# Substitutions in a minibinder against a PIN domain-containing protein

Target, a PIN domain-containing protein: MRVYLDVCCLNRPFDDQTQEKIHLETEAVLIILSNISSDRWELVGSDVIDFEISKIPDKERKKKVELLAQKISKKQQITTELIQRAKIIEQKGIKPLDALHIASAELLQSDYIITTDNEIVKNYQKHIEFFEKIKIYNPILFLTEVL

Starting minibinder: GEDKILEILEKAIKIIDRYRGGKLKGLGKEIEELLDEFREFHEEKKGRPMSEKGEDILLEARDLFVMKAISLDPNYREDVLKRGKKLFEKIMNN

Co-folded model of the target and the binder:
Amino acid sequence: MRVYLDVCCLNRPFDDQTQEKIHLETEAVLIILSNISSDRWELVGSDVIDFEISKIPDKERKKKVELLAQKISKKQQITTELIQRAKIIEQKGIKPLDALHIASAELLQSDYIITTDNEIVKNYQKHIEFFEKIKIYNPILFLTEVL
Amino acid sequence: GEDKILEILEKAIKIIDRYRGGKLKGLGKEIEELLDEFREFHEEKKGRPMSEKGEDILLEARDLFVMKAISLDPNYREDVLKRGKKLFEKIMNN
Repeated sequence: MRVYLDVCCLNRPFDDQTQEKIHLETEAVLIILSNISSDRWELVGSDVIDFEISKIPDKERKKKVELLAQKISKKQQITTELIQRAKIIEQKGIKPLDALHIASAELLQSDYIITTDNEIVKNYQKHIEFFEKIKIYNPILFLTEVL
Repeated sequence: GEDKILEILEKAIKIIDRYRGGKLKGLGKEIEELLDEFREFHEEKKGRPMSEKGEDILLEARDLFVMKAISLDPNYREDVLKRGKKLFEKIMNN
């Protein structure tokens, strides 16, 4: 099983754990990372993830997120094919950066995109017929599908 | 009011009890069906469908119930009753 974690998921363990919603999502992300570390699931990523990590302003946070991203086994490069696919996805009302993530996961033949951004999940569900091969879930809902 | 909220929370605990320590296939559907029961109650009481803000709070309740089924926390029943009640009451006061 091949999963693509967005940067908001990679950030969650380092976010404010006194917020109950963030803590619940962190527990789910830590279970996902444990399954990746045990080689049950393959983590894939992209140049788009690397770009977003590079923009993290806090140097300590960036280093911690980079350490988690080292588990990425395959990485989608920015190509003309990626940009063209992302532009089609944008036409569904998806933000440019999010469309690049989705296109990257598609080109890697990922099974799942996992995100804590509920706007992305809502937009995916509005256009579920358009996304025939990729599934986009919140980390908690993802676990109910695969465990 | 409060009687219906407690009824739904007790149903959530029974669902969690069935899934703890096992496979989770079907958990998401059962919890969503339970949340639909609350949506119907809210619509009957308020005379309007659930707002977008209310739906965000329901997602938090879903997340709470799912993670209590996954976790080994021995206090999950107390957490469901206390935290779930606060979330549902927040929706009814919205």

All structures and binding outcomes here are computed predictions, not experimental measurements.

## D to F at position 63, R to L at position 83

Compared with the starting design, our first incumbent, this variant's predicted binding is equivalent. On binder helix 3, F63 removes a negative charge near target E25 and adds target K21, N138 and L141 to its I140 contact. On helix 4, L83 touches target E20 but loses arginine's salt bridge. Gain and loss may cancel, and neither substitution is kept.

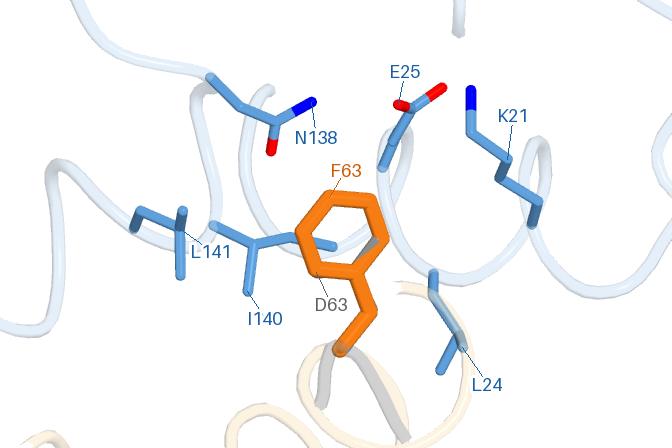
D to F at position 63, old side chain gray and new orange, with target K21, E25, I140 and L141 in blue. These views use one predicted model apiece and draw its polar contacts as dashes; only those that persist from model to model count as bonds in the text.

## S to K at position 71

The complex is predicted to be tighter than the incumbent's. Loop residue S71 has no steady target contact, whereas the longer, positive lysine forms a salt bridge with target E27, the likely source of the gain. Binder D63 also gains contact with target L24. This variant becomes the incumbent.

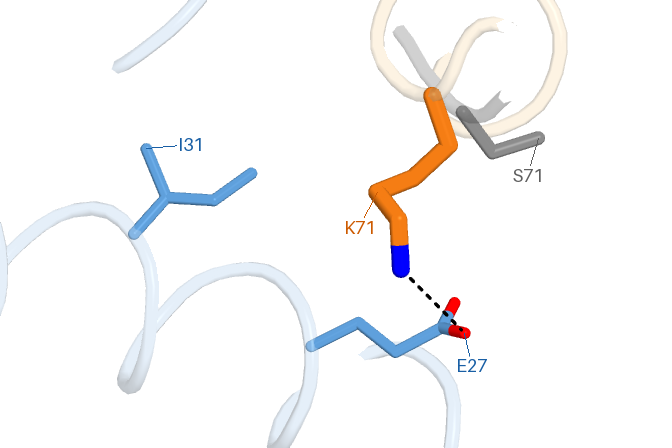
S to K at position 71, with target E27 and I31.

## E to V at position 60, K to R at position 68

Set against the incumbent, this variant has superior predicted binding. On helix 3, V60 keeps the contact with target K21 and, now uncharged, also meets target E20. R68 bridges to target E27, where lysine made no steady contact, and binder L64 settles against target L24. Either substitution could be responsible, and both carry forward.

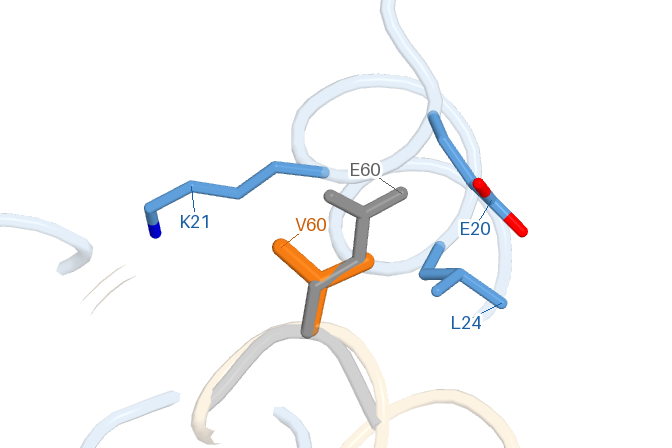
E to V at position 60, with target E20, K21 and L24.

## V to L at position 66, K to R at position 86

Predicted binding is judged better than the incumbent's. The longer L66, on helix 3, reaches target T144 as well as I140. On helix 4, R86 pairs with target E20, which lysine did not steadily reach. Binder V60 loses contact with target K21. Both substitutions join the incumbent, their separate contributions unknown.

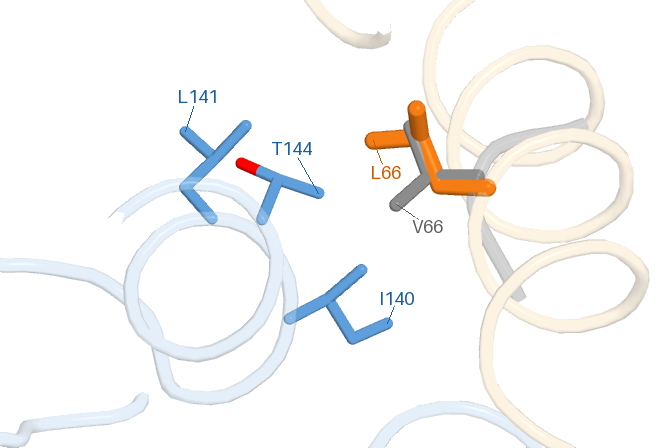
V to L at position 66, with target I140, L141 and T144.

## K to L at position 71, R to N at position 86

The complex is predicted to be far looser, with no reliable placement of the binder. Neither neutral replacement can form the old salt bridges, from K71 to target E27 and R86 to target E20, which plausibly explains the drop.

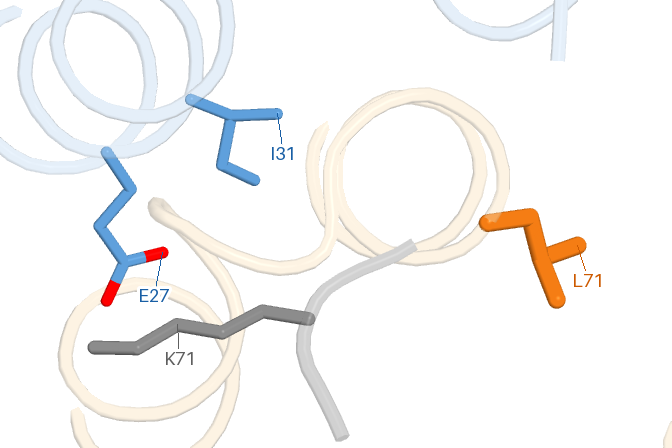
K to L at position 71, overlaid on the incumbent's pose, with target E27 and I31.

## K to R at position 25, R to N at position 62

Predicted binding is far inferior, and the pose is uncertain. In the incumbent, loop residue K25 only grazes target T144 and L147, while R62 on helix 3 rests against target L141. Asparagine may be too short for that contact, but this pair cannot separate the two effects.

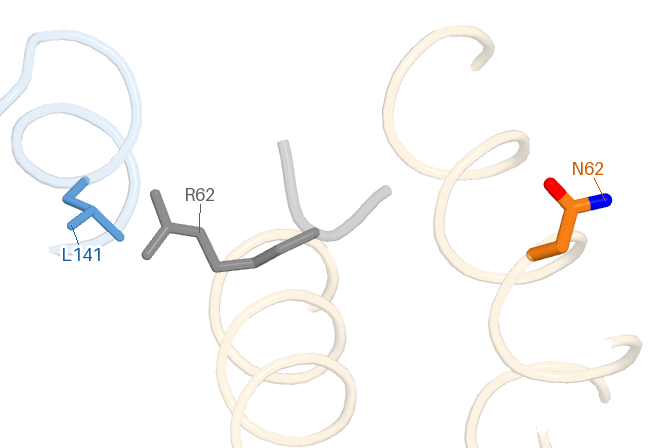
R to N at position 62, overlaid on the incumbent's pose, with target L141.

## K to R at position 25

Alone, this substitution gives predicted binding equivalent to the incumbent's, and is not kept. Arginine skims target T144 and L147 just as lysine does. By inference, N62 is the likelier cause of the previous loss.

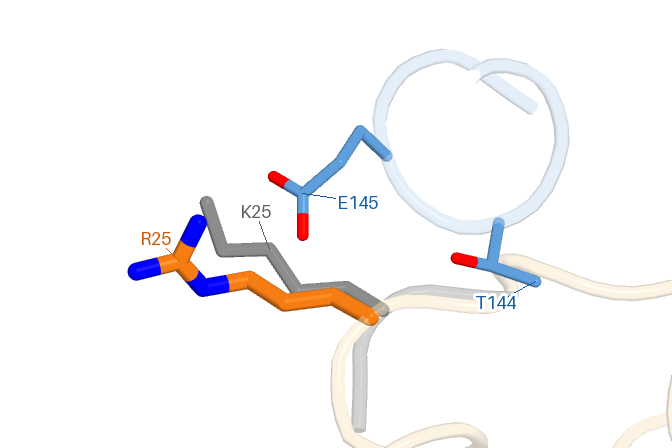
K to R at position 25, with target T144 and E145.

## L to E at position 64, R to I at position 83

The modelled complex is looser than the incumbent's. E64 still touches target L24 but brings negative charge near target E20, while I83 gives up the salt bridge to that glutamate. Binder R68 also loses its bridge to target E27. Poorer charge matching is a reasonable explanation.

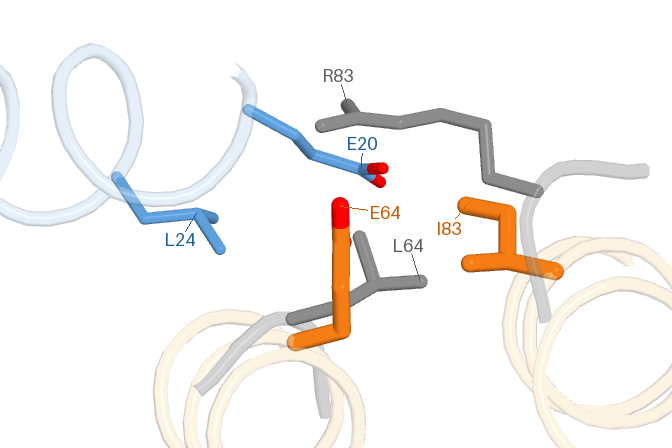
L to E at position 64 and R to I at position 83, with target E20 and L24.

## R to F at position 62, L to F at position 87

Predicted binding proves inferior. F62 only brushes target L141, suggesting that a rigid ring fits less well than arginine's flexible chain. On helix 4, F87 touches target E20 more fully than leucine does, but this and small gains elsewhere do not make the pair worth keeping.

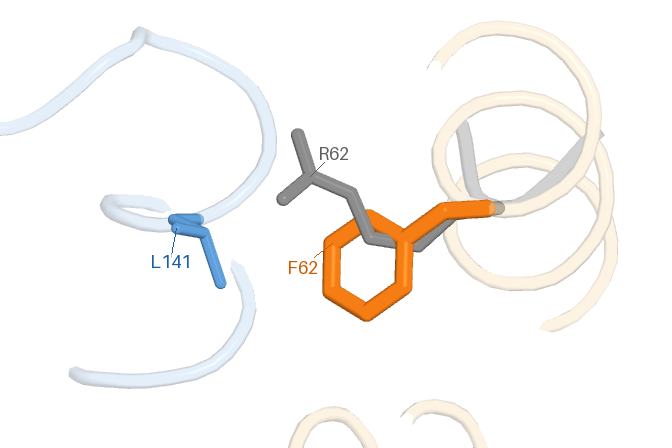
R to F at position 62, with target L141.

## R to Y at position 62, M to A at position 67

Predicted binding is judged far worse. Y62, like phenylalanine, hardly meets target L141. M67, on helix 3, lies against target L24, E27, A28 and I140; alanine loses A28 and only grazes the rest. Shrinking this central side chain probably leaves a hollow, though both substitutions may contribute.

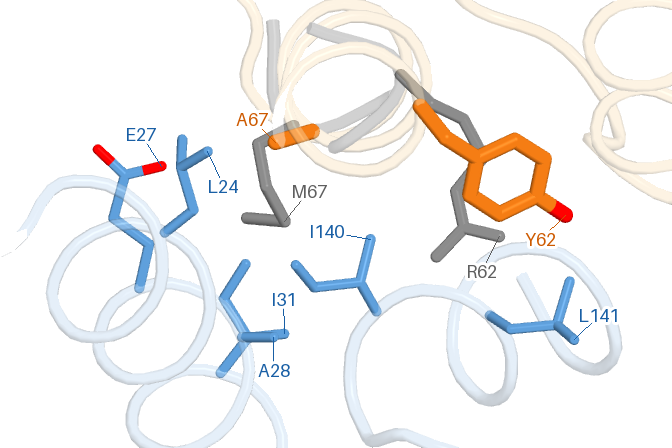
R to Y at position 62 and M to A at position 67, with target L24, E27, A28, I140 and L141.

## M to Q at position 67, I to D at position 70

The complex is expected to be far looser, and no dependable pose emerges. Polar glutamine replaces the central methionine, and charged aspartate replaces the helix 3 isoleucine that covers target L143. Burying either against nonpolar surface would likely cost hydrogen bonds to water with little in return.

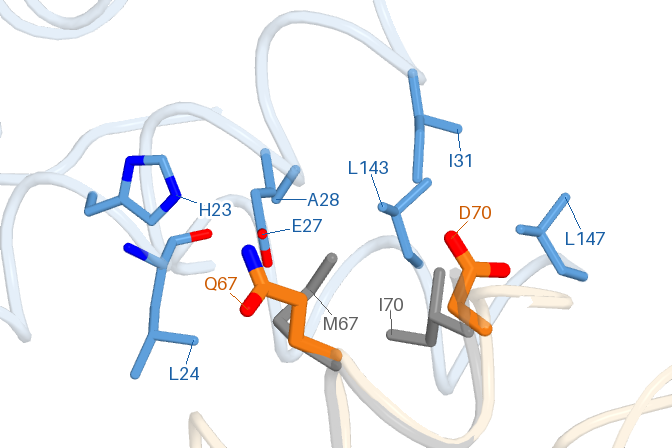
M to Q at position 67 and I to D at position 70, overlaid on the incumbent's pose, with target L24, E27, A28 and L143.

## K to I at position 23

Predicted binding is indistinguishable from the incumbent's. Either side chain at this loop position makes only glancing contact with target L147. Binder K25 gains a salt bridge to target E145 without evident benefit, and the incumbent stays.

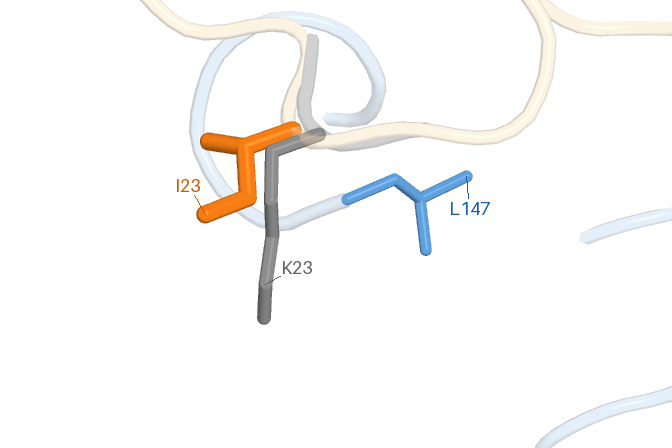
K to I at position 23, with target L147.

## D to I at position 63, R to K at position 68

Predicted binding is judged far worse, with no trustworthy pose. D63 touches target L24 and I140, and R68 bridges to target E27. Isoleucine would ease the repulsion from target E25, but its branched shape may fit poorly, and lysine previously failed to hold E27. Neither explanation is tested separately.

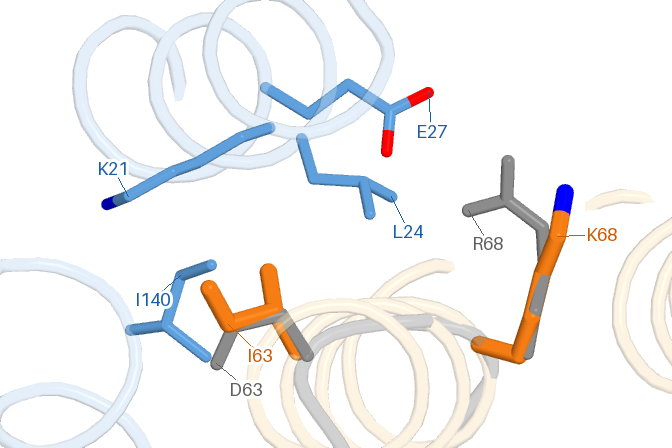
D to I at position 63 and R to K at position 68, overlaid on the incumbent's pose, with target K21, L24, E27 and I140.

## L to W at position 64

The complex is predicted to be looser. Tryptophan keeps leucine's contact with target L24, but binder D63 loses its own, and the salt bridges from binder R68 to target E27 and binder R86 to target E20 disappear. The bulky ring seems to disturb its neighbours.

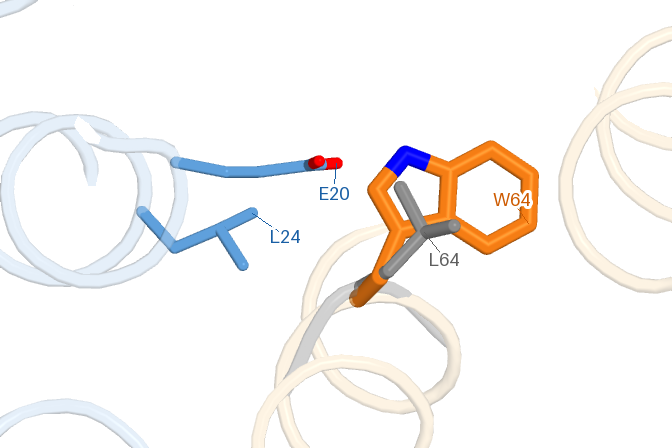
L to W at position 64, with target E20 and L24.

## M to H at position 67, R to K at position 68

Predicted binding is far inferior. H67 still touches target L24 and hydrogen-bonds to target E27, but loses methionine's contacts with target A28 and I140. K68 lacks arginine's salt bridge and any steady contact. One new hydrogen bond apparently cannot offset the combined losses.

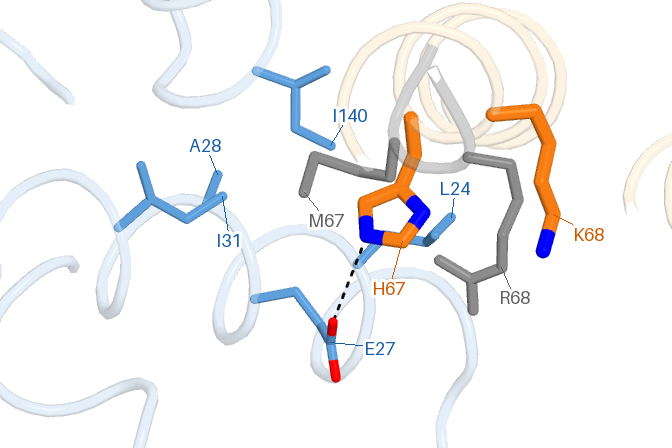
M to H at position 67 and R to K at position 68, with target L24, E27, A28 and I140.

## V to A at position 60, K to Q at position 71

Predicted binding is judged far worse. A60 retains only a light touch on target L24, dropping valine's faint contacts with target E20 and K21. Q71 still lies against target E27 but cannot form a salt bridge. Given the earlier gain from K71 alone, the lost charge is the stronger suspect.

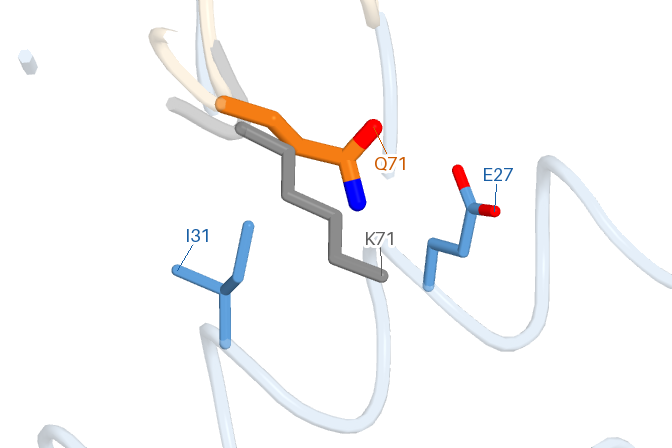
K to Q at position 71, with target E27 and I31.

## R to P at position 68

The modelled complex is looser. Proline gives up the salt bridge to target E27 and, lacking a backbone NH, may distort helix 3. Consistent with that, binder L64 loses target L24 and binder M67 loses target A28. The drop is smaller than in either K68 variant, suggesting that their accompanying substitutions also matter.

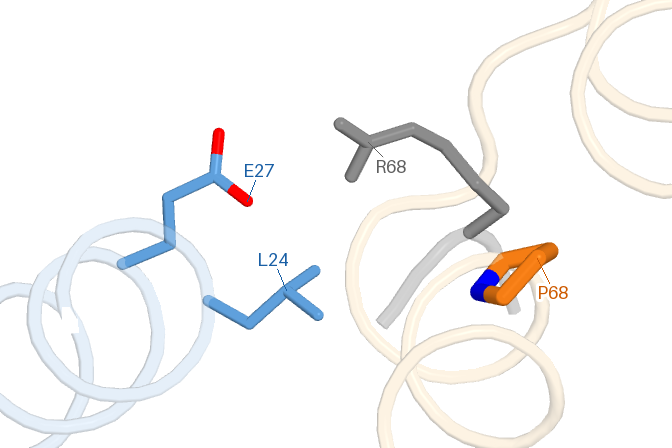
R to P at position 68, with target L24 and E27.

## K to R at position 23

Predicted binding is indistinguishable from the incumbent's, which stays. Arginine keeps the charge and the marginal contact with target L147, so this peripheral position appears tolerant.

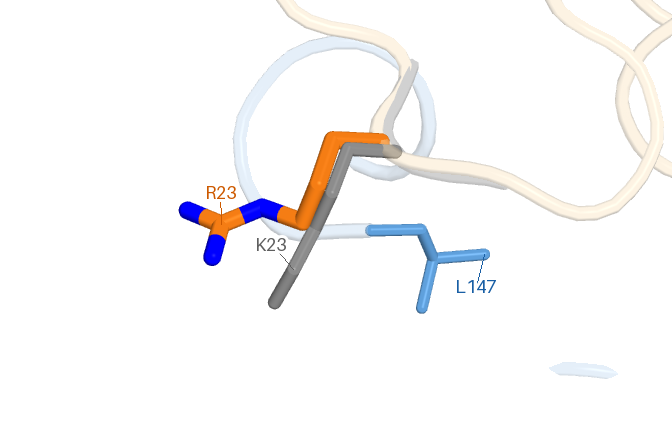
K to R at position 23, with target L147.

## The final design and what the target favors

The best design carries S to K at position 71, E to V at position 60, K to R at positions 68 and 86, and V to L at position 66. Its predicted binding is far better than the starting design's, and its interface is modelled with confidence.

Final minibinder: GEDKILEILEKAIKIIDRYRGGKLKGLGKEIEELLDEFREFHEEKKGRPMSEKGEDILLVARDLFLMRAIKLDPNYREDVLKRGKRLFEKIMNN

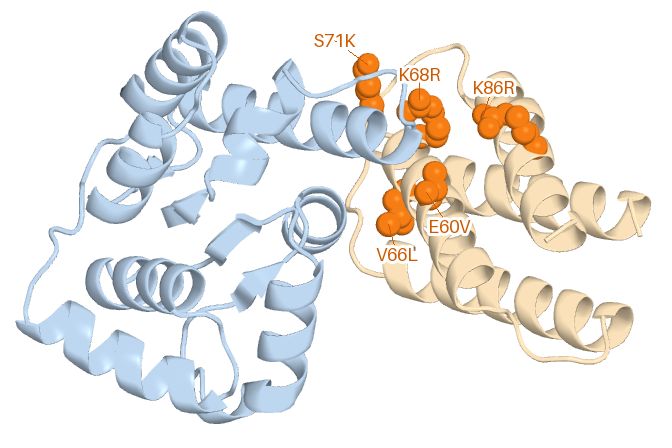
The final complex, target pale blue and binder pale orange, with side chains that differ from the start as orange spheres.

The predictions favor a nonpolar core on binder helix 3: M67 across target L24, A28 and I140, L64 on target L24, L66 on target I140 and T144, and I70 on target L143. Beside it, binder R62 rests on target L141, and binder L24 touches target T144 and L147, making a backbone hydrogen bond to the latter. Around this core, they favor long, positive side chains: binder K71 and R68 facing target E27, and binder R83 and R86 facing target E20. Binder positions 23 and 25 tolerate the substitutions tried.

The predictions disfavor tryptophan at binder position 64 and proline at 68. With less certainty, because the evidence comes from paired substitutions, they also disfavor small or polar residues at 67, acids at 64 or 70, asparagine or aromatic rings at 62, lysine at 68, and neutral residues at 71.